Nanobody substitutions against a bacterial DUF4468 domain-containing protein

What is the target, and how does the starting design sit on it? The target is a DUF4468 domain-containing protein from bacteria, and the sequence shown may be one domain of it. The binder is a nanobody, a single antibody domain that makes contact mostly through three loops, CDR1 to CDR3. Every structure and every binding outcome here is computed, by scoring interfaces that a model generated, and none is measured. Residues are counted sequentially along each chain, not by an antibody numbering scheme.

Target sequence: MLALVGIAAIVVGQTNEIAAIDALVESANKFSESNPKAKKMVMLQQGQWVKMLTDSDHLDGDQMAKEDVEAVVFAWARGGRTELVNFSYPSQSGDSFVYLTTIYRADRSLAFAEYHYSGFSPMEGRVTRKNYYGPDGGVLKSTTSWTDLDGKKLPASVIRENSSWIAELFFDMPAYPNIRMAPYVDLLAQ
Starting design: QVKLEESGGGSVQAGGSLRLSCAASGHISSLRVMGWFRQVPGKEREGVARISALSGNTWYADSVRDRFTISQDNAKNTVYLQMNSLKLEDTAIYYCTLLQMTFYVGPIVTLVWGQGTQVTVSS

Co-folded model of the target and the binder:
């Protein structure tokens, strides 16, 4: 009765926010796809964030090793505000790849995060986690997909065996609740 | 858009050697790992060897360790598998693979398979 009405209103409110986030994600992805030259690039080098002056999909592996590149950030802005941020770093083994994509609202709050692992070691497979965040920073929805490298669903035993270290890996990635908290945000404004 | 051009397979007597090559072309990232899987018909394919372009780190299946050597020429986006002391159980189709991350629109991790190269070891 009263509790059922209250629960239904909460569920409808969360559903509307998730749909708004899906629309924002679609819009941000479309903008970045249509405007590849508008991206800003920074890298973490020897503990310092520096602006990358070269627009390239490819990092020189020998130069990255010599320059101690620890992380790379690609970002797009609309209306003078950073909207979509891709964060990645090379693995020590070199046979796995990890990234975090975060999408921010016009008020700079975090709306969406996509965490990704693909590789051969320590697990042969792909893991993608998608988190939806309310304006207050609460997680509205979280989904995780586990597949082999061909896209086939992984067995539950493999997922269980690898869940702990994947959770630690994604926990360590910088999904800032507000883009102003990112140490590189001023470099992106330039 | 990435293509893998494989060469070097064939037939050899047990104890012999073969060398496989795989050249990648198209949009190739320095954030890549290349190597080989192999498959005996009717069985699951298995990893054989791989090498990271960025780190140079290698990996080998236990069944081929100390007999096979993977190497790379990054200027040519090419990897090589030197297969020595070949055994009957090494008979399989060998598939070059490339796993890479690119950033053109955003991060994308792509797996590419070669067409496969037959290796036959006879007694």

In the modelled complex, the binder's CDR3 lies across target strands, where L99, M101 and V109 pack on F97, P107 on N86 and Y99, and F103 on F74 and S88. CDR1 sits near target residues H58 to M64. In CDR2, R50 forms a salt bridge with target D95, while N57 bonds to the backbone of Q92 and S93. Framework residues R45 and W113 reach target D150. This design is the first parent; each trial changes the current parent, which is replaced only when a variant is predicted to bind better.

1. What happens when a CDR3 valine is trimmed, in V109A? In the parent, V109 packs on target F97 and S118, and its backbone hydrogen-bonds to R126. The substitution is predicted to weaken binding greatly, and the parent stays. The model no longer settles on a reliable placement, so there are no new contacts to read. Alanine is smaller than valine, which probably leaves less to pack against F97 and S118.

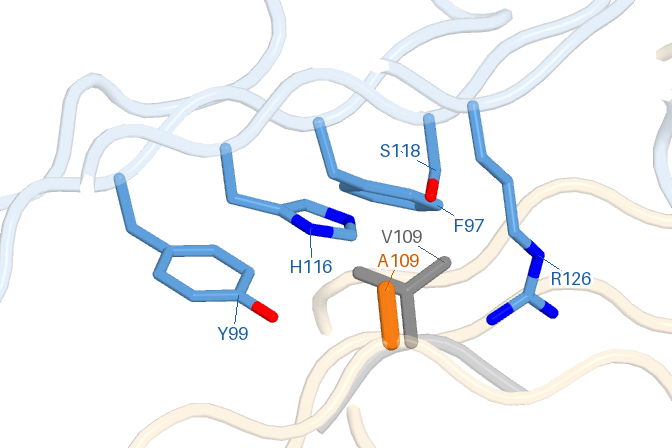
V109A in close-up, with the old side chain gray, the new one orange, and target residues including F97, S118 and R126 blue. The close-ups each come from a single predicted structure, whose polar contacts are dashed; the text follows the consensus of the predictions, so the two can differ.

2. Can two loops be changed at once, with H27K and I28S in CDR1 and M101W and Y104V in CDR3? H27 packs on target H58, and the backbone of I28 bonds to the same residue. M101 packs on F97 and Y99; Y104 packs on P36 and D57 and makes a backbone hydrogen bond to D57. Together the four are predicted to weaken binding by a large margin, so the parent is kept. No dependable pose comes back. Tryptophan's bulk may fit poorly beside F97 and Y99, but the trial cannot single out one change.

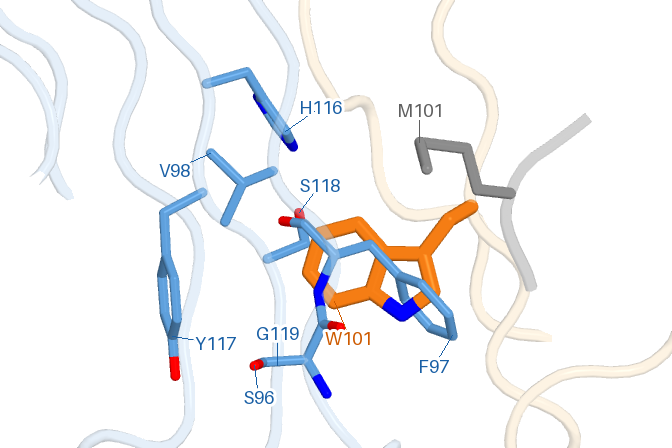
M101W laid onto the earlier design's pose, near target residues F97, V98 and S118.

3. Does CDR2 accept an aromatic ring in place of a leucine, as in L54F? L54 packs on target G61 and M64. Predicted binding is about the same, and the parent does not change. F54 keeps both neighbors and adds P90, while the backbone of F103 gains a hydrogen bond to K39. Against that, L31 stops packing on F97 and N57 loses its bond to the backbone of S93. Gains and losses may simply offset each other.

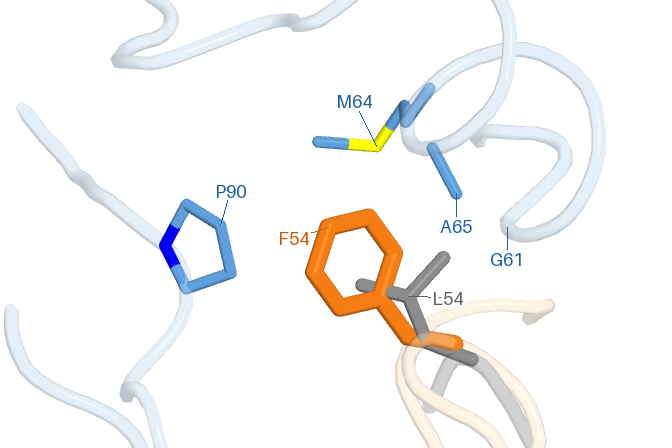
L54F in close-up, beside target residues G61, M64, A65 and P90.

4. What if the substitutions are H27W, I28Y, N57L and Y104F? H27 packs on target H58, where the backbone of I28 also bonds. The side chain of N57 bonds to the backbone of Q92 and S93, and Y104 packs on P36 and D57 with a backbone bond to D57. The set is predicted to weaken binding, and the parent remains. W27 still packs on H58, but Y28 has no lasting contact. L57 packs on S93 without the hydrogen bonds, and F104 keeps only backbone bonds, to K39 and D57. Elsewhere, F103 gains a backbone bond to K39 and L31 loses F97. Leucine's nonpolar side chain cannot replace asparagine's hydrogen bonds, which may be part of the cost.

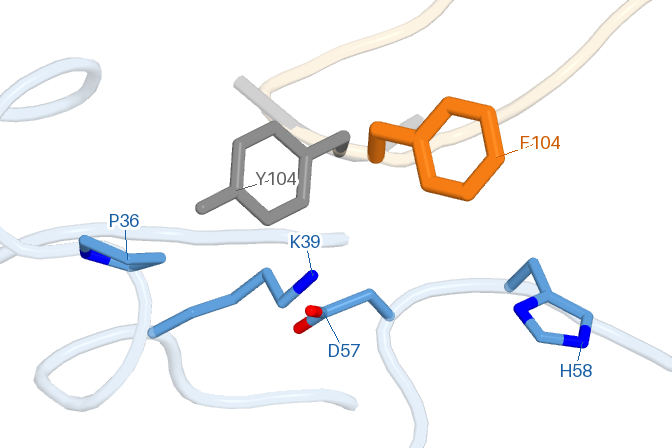
Y104F in close-up, with target residues P36, K39, D57 and H58.

5. How does CDR3 respond to L99G, P107Q, V109I and T110H together? L99 packs on target F97, F120 and L149, and P107 on N86 and Y99. V109 packs on F97 and S118 and has its backbone bond to R126, which T110 only grazes. This combination is predicted to weaken binding severely; the parent stands. The prediction gives no trustworthy pose. Glycine has no side chain with which to replace leucine's packing, a plausible contributor among four changes.

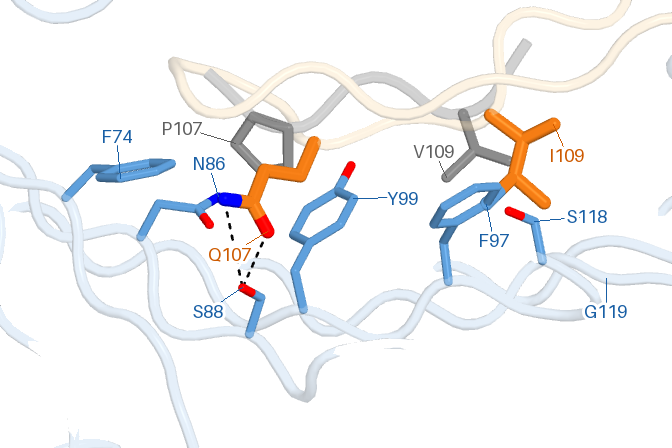
P107Q and V109I in close-up, near target residues N86, F97, Y99 and S118.

6. Would a positive charge in CDR1 help, when S30R comes with I28S, S52Q and P107I? The side chain of S30 bonds to the backbone of target L59 and packs on D60, while the backbone of I28 bonds to H58. S52 packs on G94 and bonds to its backbone, and P107 packs on N86 and Y99. Predicted binding weakens, leaving the parent in place. R30 does form a salt bridge with D62 and packs on G61 and D62, and I107 keeps the proline's contacts. But S28 has no steady contact, Q52 loses its hydrogen bond, H27 comes away from H58, and L31 and V33 from F97. The new charge pair may not repay those losses.

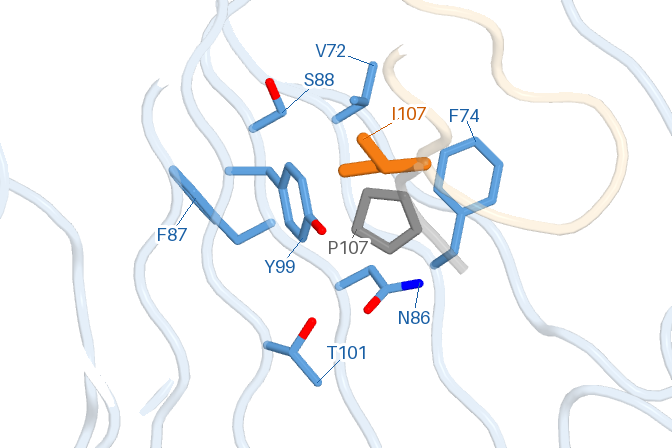
P107I in close-up, with target residues F74, N86, S88 and Y99.

7. What does CDR3 do without a side chain at position 105, in V105G? V105 packs on target E33. The change is predicted to strengthen binding, so V105G is carried forward in a new parent. G105 makes only slight contact with S32 and E33. The backbone of F103 gains a hydrogen bond to K39, yet H27 no longer packs on H58, S30 loses its bond to the backbone of L59, and L54 loses M64. These contacts do not clearly explain the improvement.

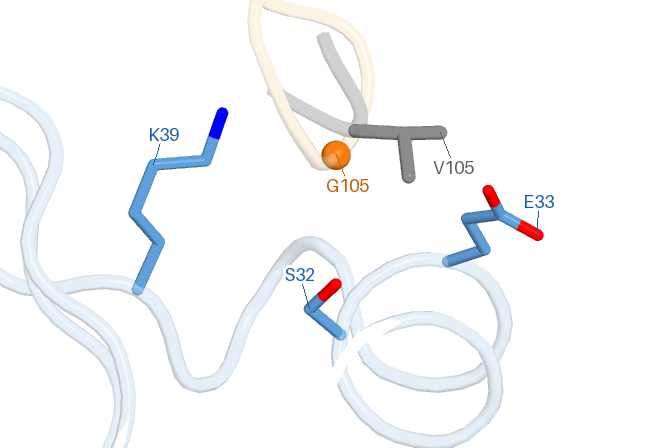
V105G in close-up, beside target residues S32, E33 and K39.

8. Can the new parent take S29R, S30N, S52H and L99Y? S29 lightly touches target D60, and S30 now hydrogen-bonds to D62. S52 packs on G94 and bonds to its backbone, while L99 packs on F97, G119 and F120. As a group they are predicted to weaken binding greatly, and the parent holds. The binder has no reliable modelled position. Tyrosine is larger than leucine and may crowd the F97 and F120 surface, though any of the four could be responsible.

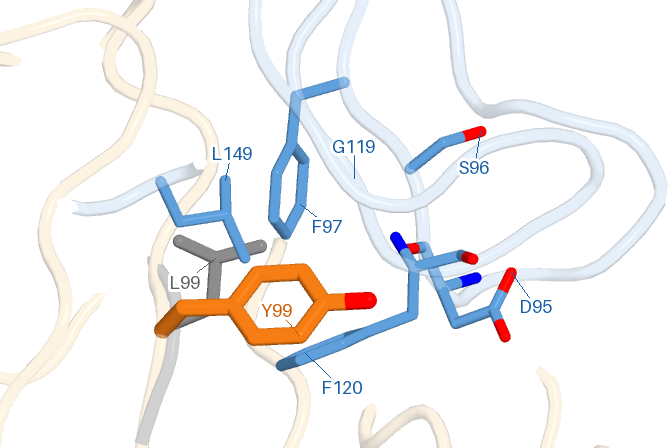
L99Y laid onto the earlier design's pose, near target residues F97, G119, F120 and L149.

9. Is a flexible, nonpolar methionine a fair exchange for a phenylalanine, in F103M? F103 packs on target F74, and its backbone bonds to K39. Alone in this parent, the substitution is predicted to weaken binding, so it is not kept. M103 retains both contacts, so its own position does not explain the result. L31 loses its packing on F97 and V109 its packing on S118, and those losses may contribute.

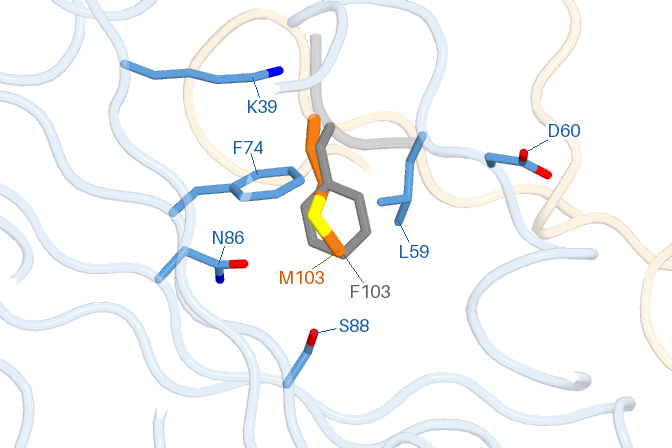
F103M in close-up, with target residues K39, D60, F74 and S88.

10. What follows from L31R, N57T, G106V and P107Q? L31 packs on target M64 and F97, and N57 bonds to the backbone of Q92 and S93. G106 just reaches S32, and P107 packs on N86 and Y99. The four are predicted to weaken binding by a wide margin, with no change of parent. Again the model finds no placement worth trusting. A charged arginine probably suits the nonpolar M64 and F97 poorly, but its share of the loss is unknown.

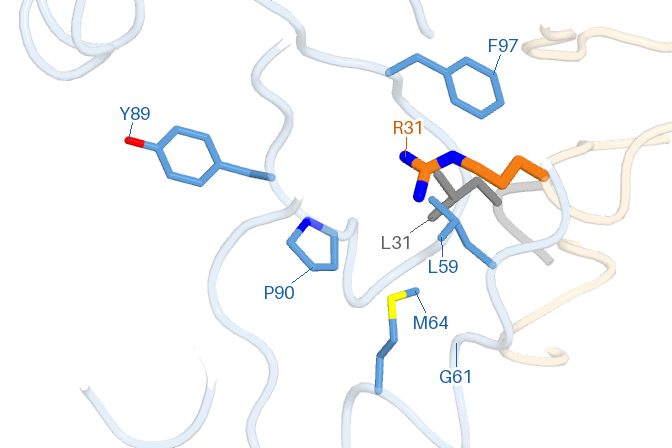
L31R in close-up, near target residues G61, M64, P90 and F97.

11. How much does the CDR2 asparagine matter on its own, in N57S? Its side chain bonds to the backbone of target Q92 and S93. Predicted binding stays about level, and the parent is retained. S57 only brushes S93, while S30 gains packing on D62. Serine is shorter, which likely explains the lost hydrogen bonds, but losing them costs little in this prediction.

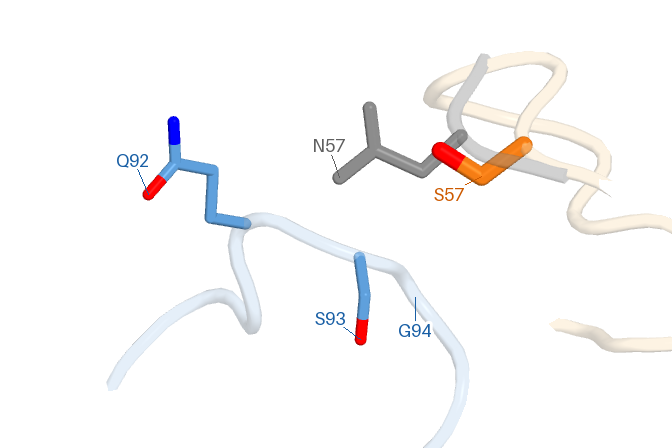
N57S in close-up, beside target residues Q92, S93 and G94.

12. What do S30K, L54I, S55G and F103M do in company? S30 hydrogen-bonds to target D62, L54 packs on A65, and S55 lightly touches S93 and G94. F103 packs on F74 and bonds through its backbone to K39. The set is predicted to strengthen binding, and all four join V105G in the new parent. K30 packs on D62, I54 keeps A65, G55 has no steady contact, and M103 keeps its contacts and adds D60. N57 also packs on S93, although R50 loses its bond to S121 and S52 its bond to the backbone of G94. Lysine's positive charge suits acidic D62, but the gain belongs to the group; F103M alone was predicted to weaken binding in the previous parent.

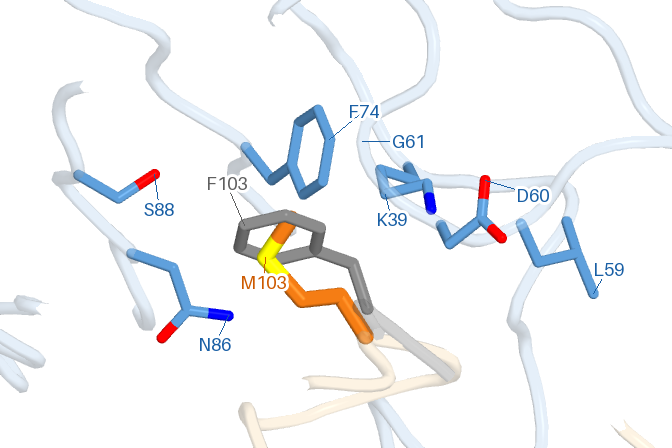
F103M in close-up, with target residues K39, D60, F74 and S88.

13. With those changes in place, what does restoring the valine do, in G105V? G105 lightly touches target S32, E33, W76 and N86. The reversal is predicted to strengthen binding, and the new parent has V105 again, alongside S30K, L54I, S55G and F103M. V105 packs on S32 and E33, K30 adds packing on G61, and M103 on S88. Valine's larger side chain offers more to pack. Since the opposite change also helped earlier, the preference seems to depend on the surrounding residues.

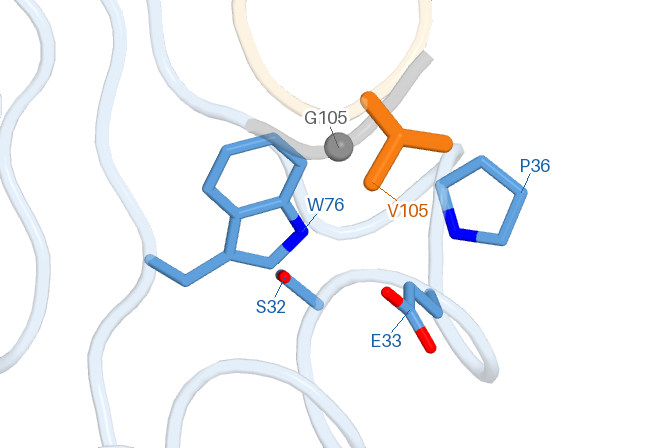
G105V in close-up, near target residues S32, E33, P36 and W76.

14. Where do S29R, Y104D, P107Y and V109T lead? S29 grazes target H58 and L59. Y104 packs on P36 and D57 with a backbone bond to K39, P107 packs on N86 and Y99, and V109 packs on F97 and S118 with a backbone bond to R126. Predicted binding weakens greatly, so the parent is unchanged. No firm pose emerges. Aspartate would bring a negative charge close to acidic D57, one likely problem among several possible ones.

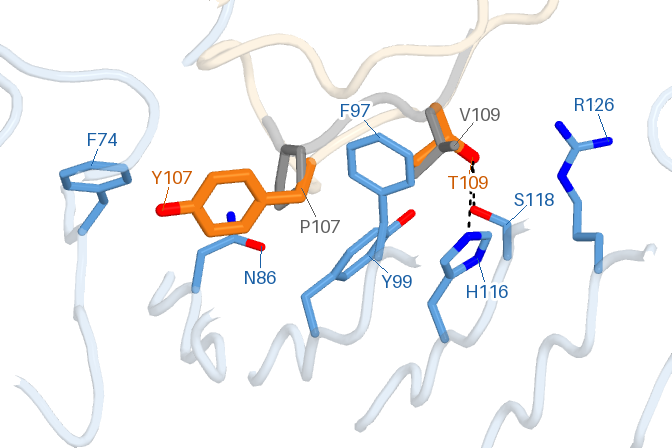
P107Y and V109T in close-up, with target residues N86, F97, Y99 and S118.

15. Can CDR1 be reshaped with K30P and L31G, while N57K and Y104N alter the other loops? K30 packs on target G61 and D62 and forms a salt bridge with D62; L31 packs on F97. N57 packs on S93 and bonds to the backbone of Q92 and S93, and Y104 packs on P36 and D57 with a backbone bond to K39. Together these are predicted to weaken binding, and the parent stays. P30 packs widely, on S56, D57, L59, D60 and M64, while G31 hardly meets F97. K57 keeps its bond to Q92, N104 bonds to K39 and D57, I54 gains M64, and V105 loses S32. Uncharged proline cannot replace lysine's salt bridge, a probable part of the cost.

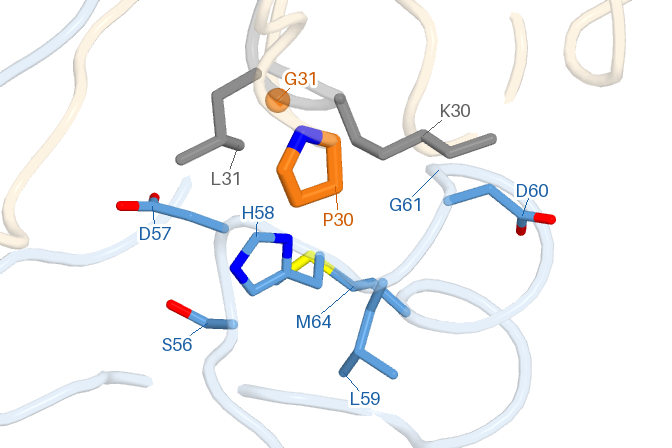
K30P and L31G in close-up, beside target residues D57, D60, G61 and M64.

16. Is positive charge all that CDR2 needs at position 50, as R50K asks? R50 forms a salt bridge with target D95, hydrogen-bonds to S121 and packs on F120. This single substitution is predicted to weaken binding greatly, and the parent keeps its arginine. K50 still packs on F120 but loses both polar contacts; V33 also loses F97, and V105 loses S32. Lysine has the charge but fewer hydrogen-bonding groups, so it is probably a poorer match for D95 and S121 together.

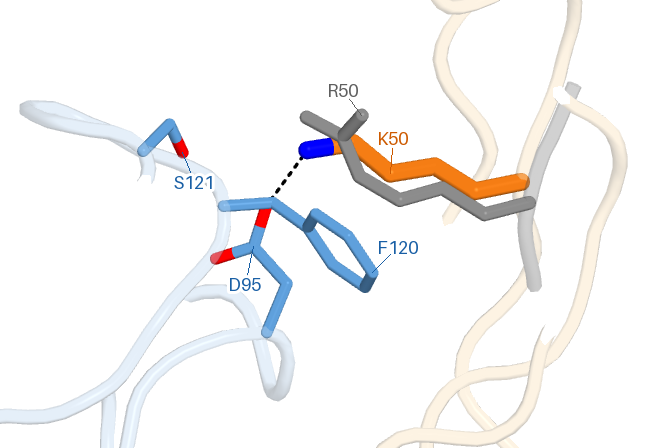
R50K in close-up, with target residues D95, F120 and S121.

17. What if three positions return to their starting residues, by K30S, I54L and M103F, while V109A is added? K30 packs on target G61 and D62 with a salt bridge to D62, and I54 packs on G61 and A65. M103 packs on F74 and S88, and V109 on F97 and S118 with a backbone bond to R126. The combination is predicted to weaken binding heavily; the parent survives. S30 and L54 make only light contacts, while F103 packs on M64, V72 and F74. A109 keeps F97 and the R126 bond but loses S118. N57 and L99 also lose contacts. Alanine's smaller size is a likely factor, in line with V109A alone.

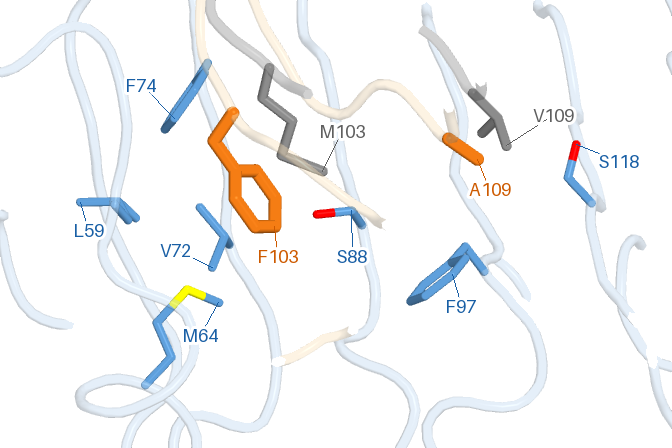
M103F and V109A in close-up, near target residues M64, F74, F97 and S118.

18. How do R32E, N57Q, M101L and Y104D fare? R32 lightly touches target G94 and F97, and M101 packs on F97. N57 packs on S93 and bonds to the backbone of Q92 and S93, and Y104 packs on P36 and D57 with a backbone bond to K39. They are predicted to weaken binding, so the parent is not replaced. E32 and L101 still meet F97, and Q57 keeps S93 packing and the Q92 bond. D104 keeps its K39 bond but packs on H58 instead of P36 and D57; L99 loses L149 and V105 loses S32. Aspartate lacks tyrosine's ring and is acidic like D57, which may explain part of the loss.

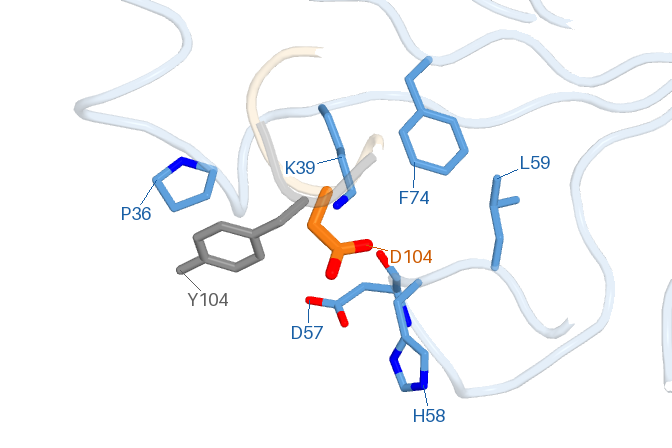
Y104D in close-up, with target residues P36, K39, D57 and H58.

Which design is best overall? It is the parent set by G105V, which differs from the starting design by S30K, L54I, S55G and F103M. It is predicted to bind far more strongly than the start.

Final design: QVKLEESGGGSVQAGGSLRLSCAASGHISKLRVMGWFRQVPGKEREGVARISAIGGNTWYADSVRDRFTISQDNAKNTVYLQMNSLKLEDTAIYYCTLLQMTMYVGPIVTLVWGQGTQVTVSS

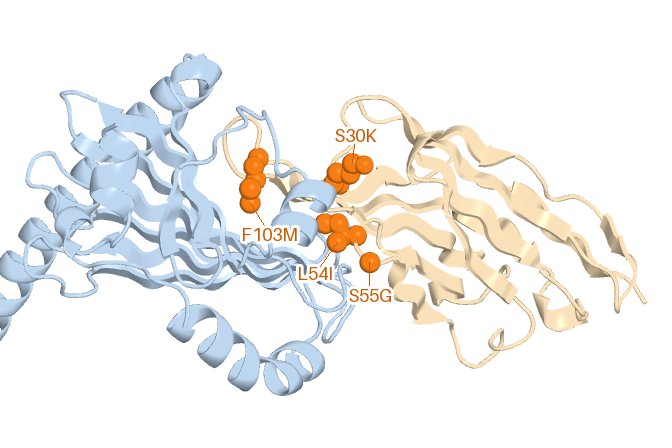
The whole final complex, with the target pale blue, the binder pale orange, and the side chains that differ from the start shown as orange spheres.

What does this target want from a binder? The predictions favor a nonpolar CDR3 surface against target F97, with L99, M101 and V109 in place. The clearest case is V109, where alanine alone is costly. At position 50 they favor arginine, which meets D95, S121 and F120 together; lysine is not enough. Near D62, lysine at position 30 belongs to the best design, though arginine there appeared in a weaker group, so charge alone is no guarantee.

Y104 and P107 look worth keeping, since every group that changed them was predicted to do worse, but neither was tested alone. Position 57 is more tolerant: serine alone changes little. Position 54 accepts leucine or phenylalanine about equally in the starting design, and isoleucine within the best one. Positions 103 and 105 depend on their surroundings, so they are best retested whenever their neighbors change. The predictions advise most against shrinking V109 or replacing R50, and they give reason for caution about placing acid beside D57 or charge against M64 and F97.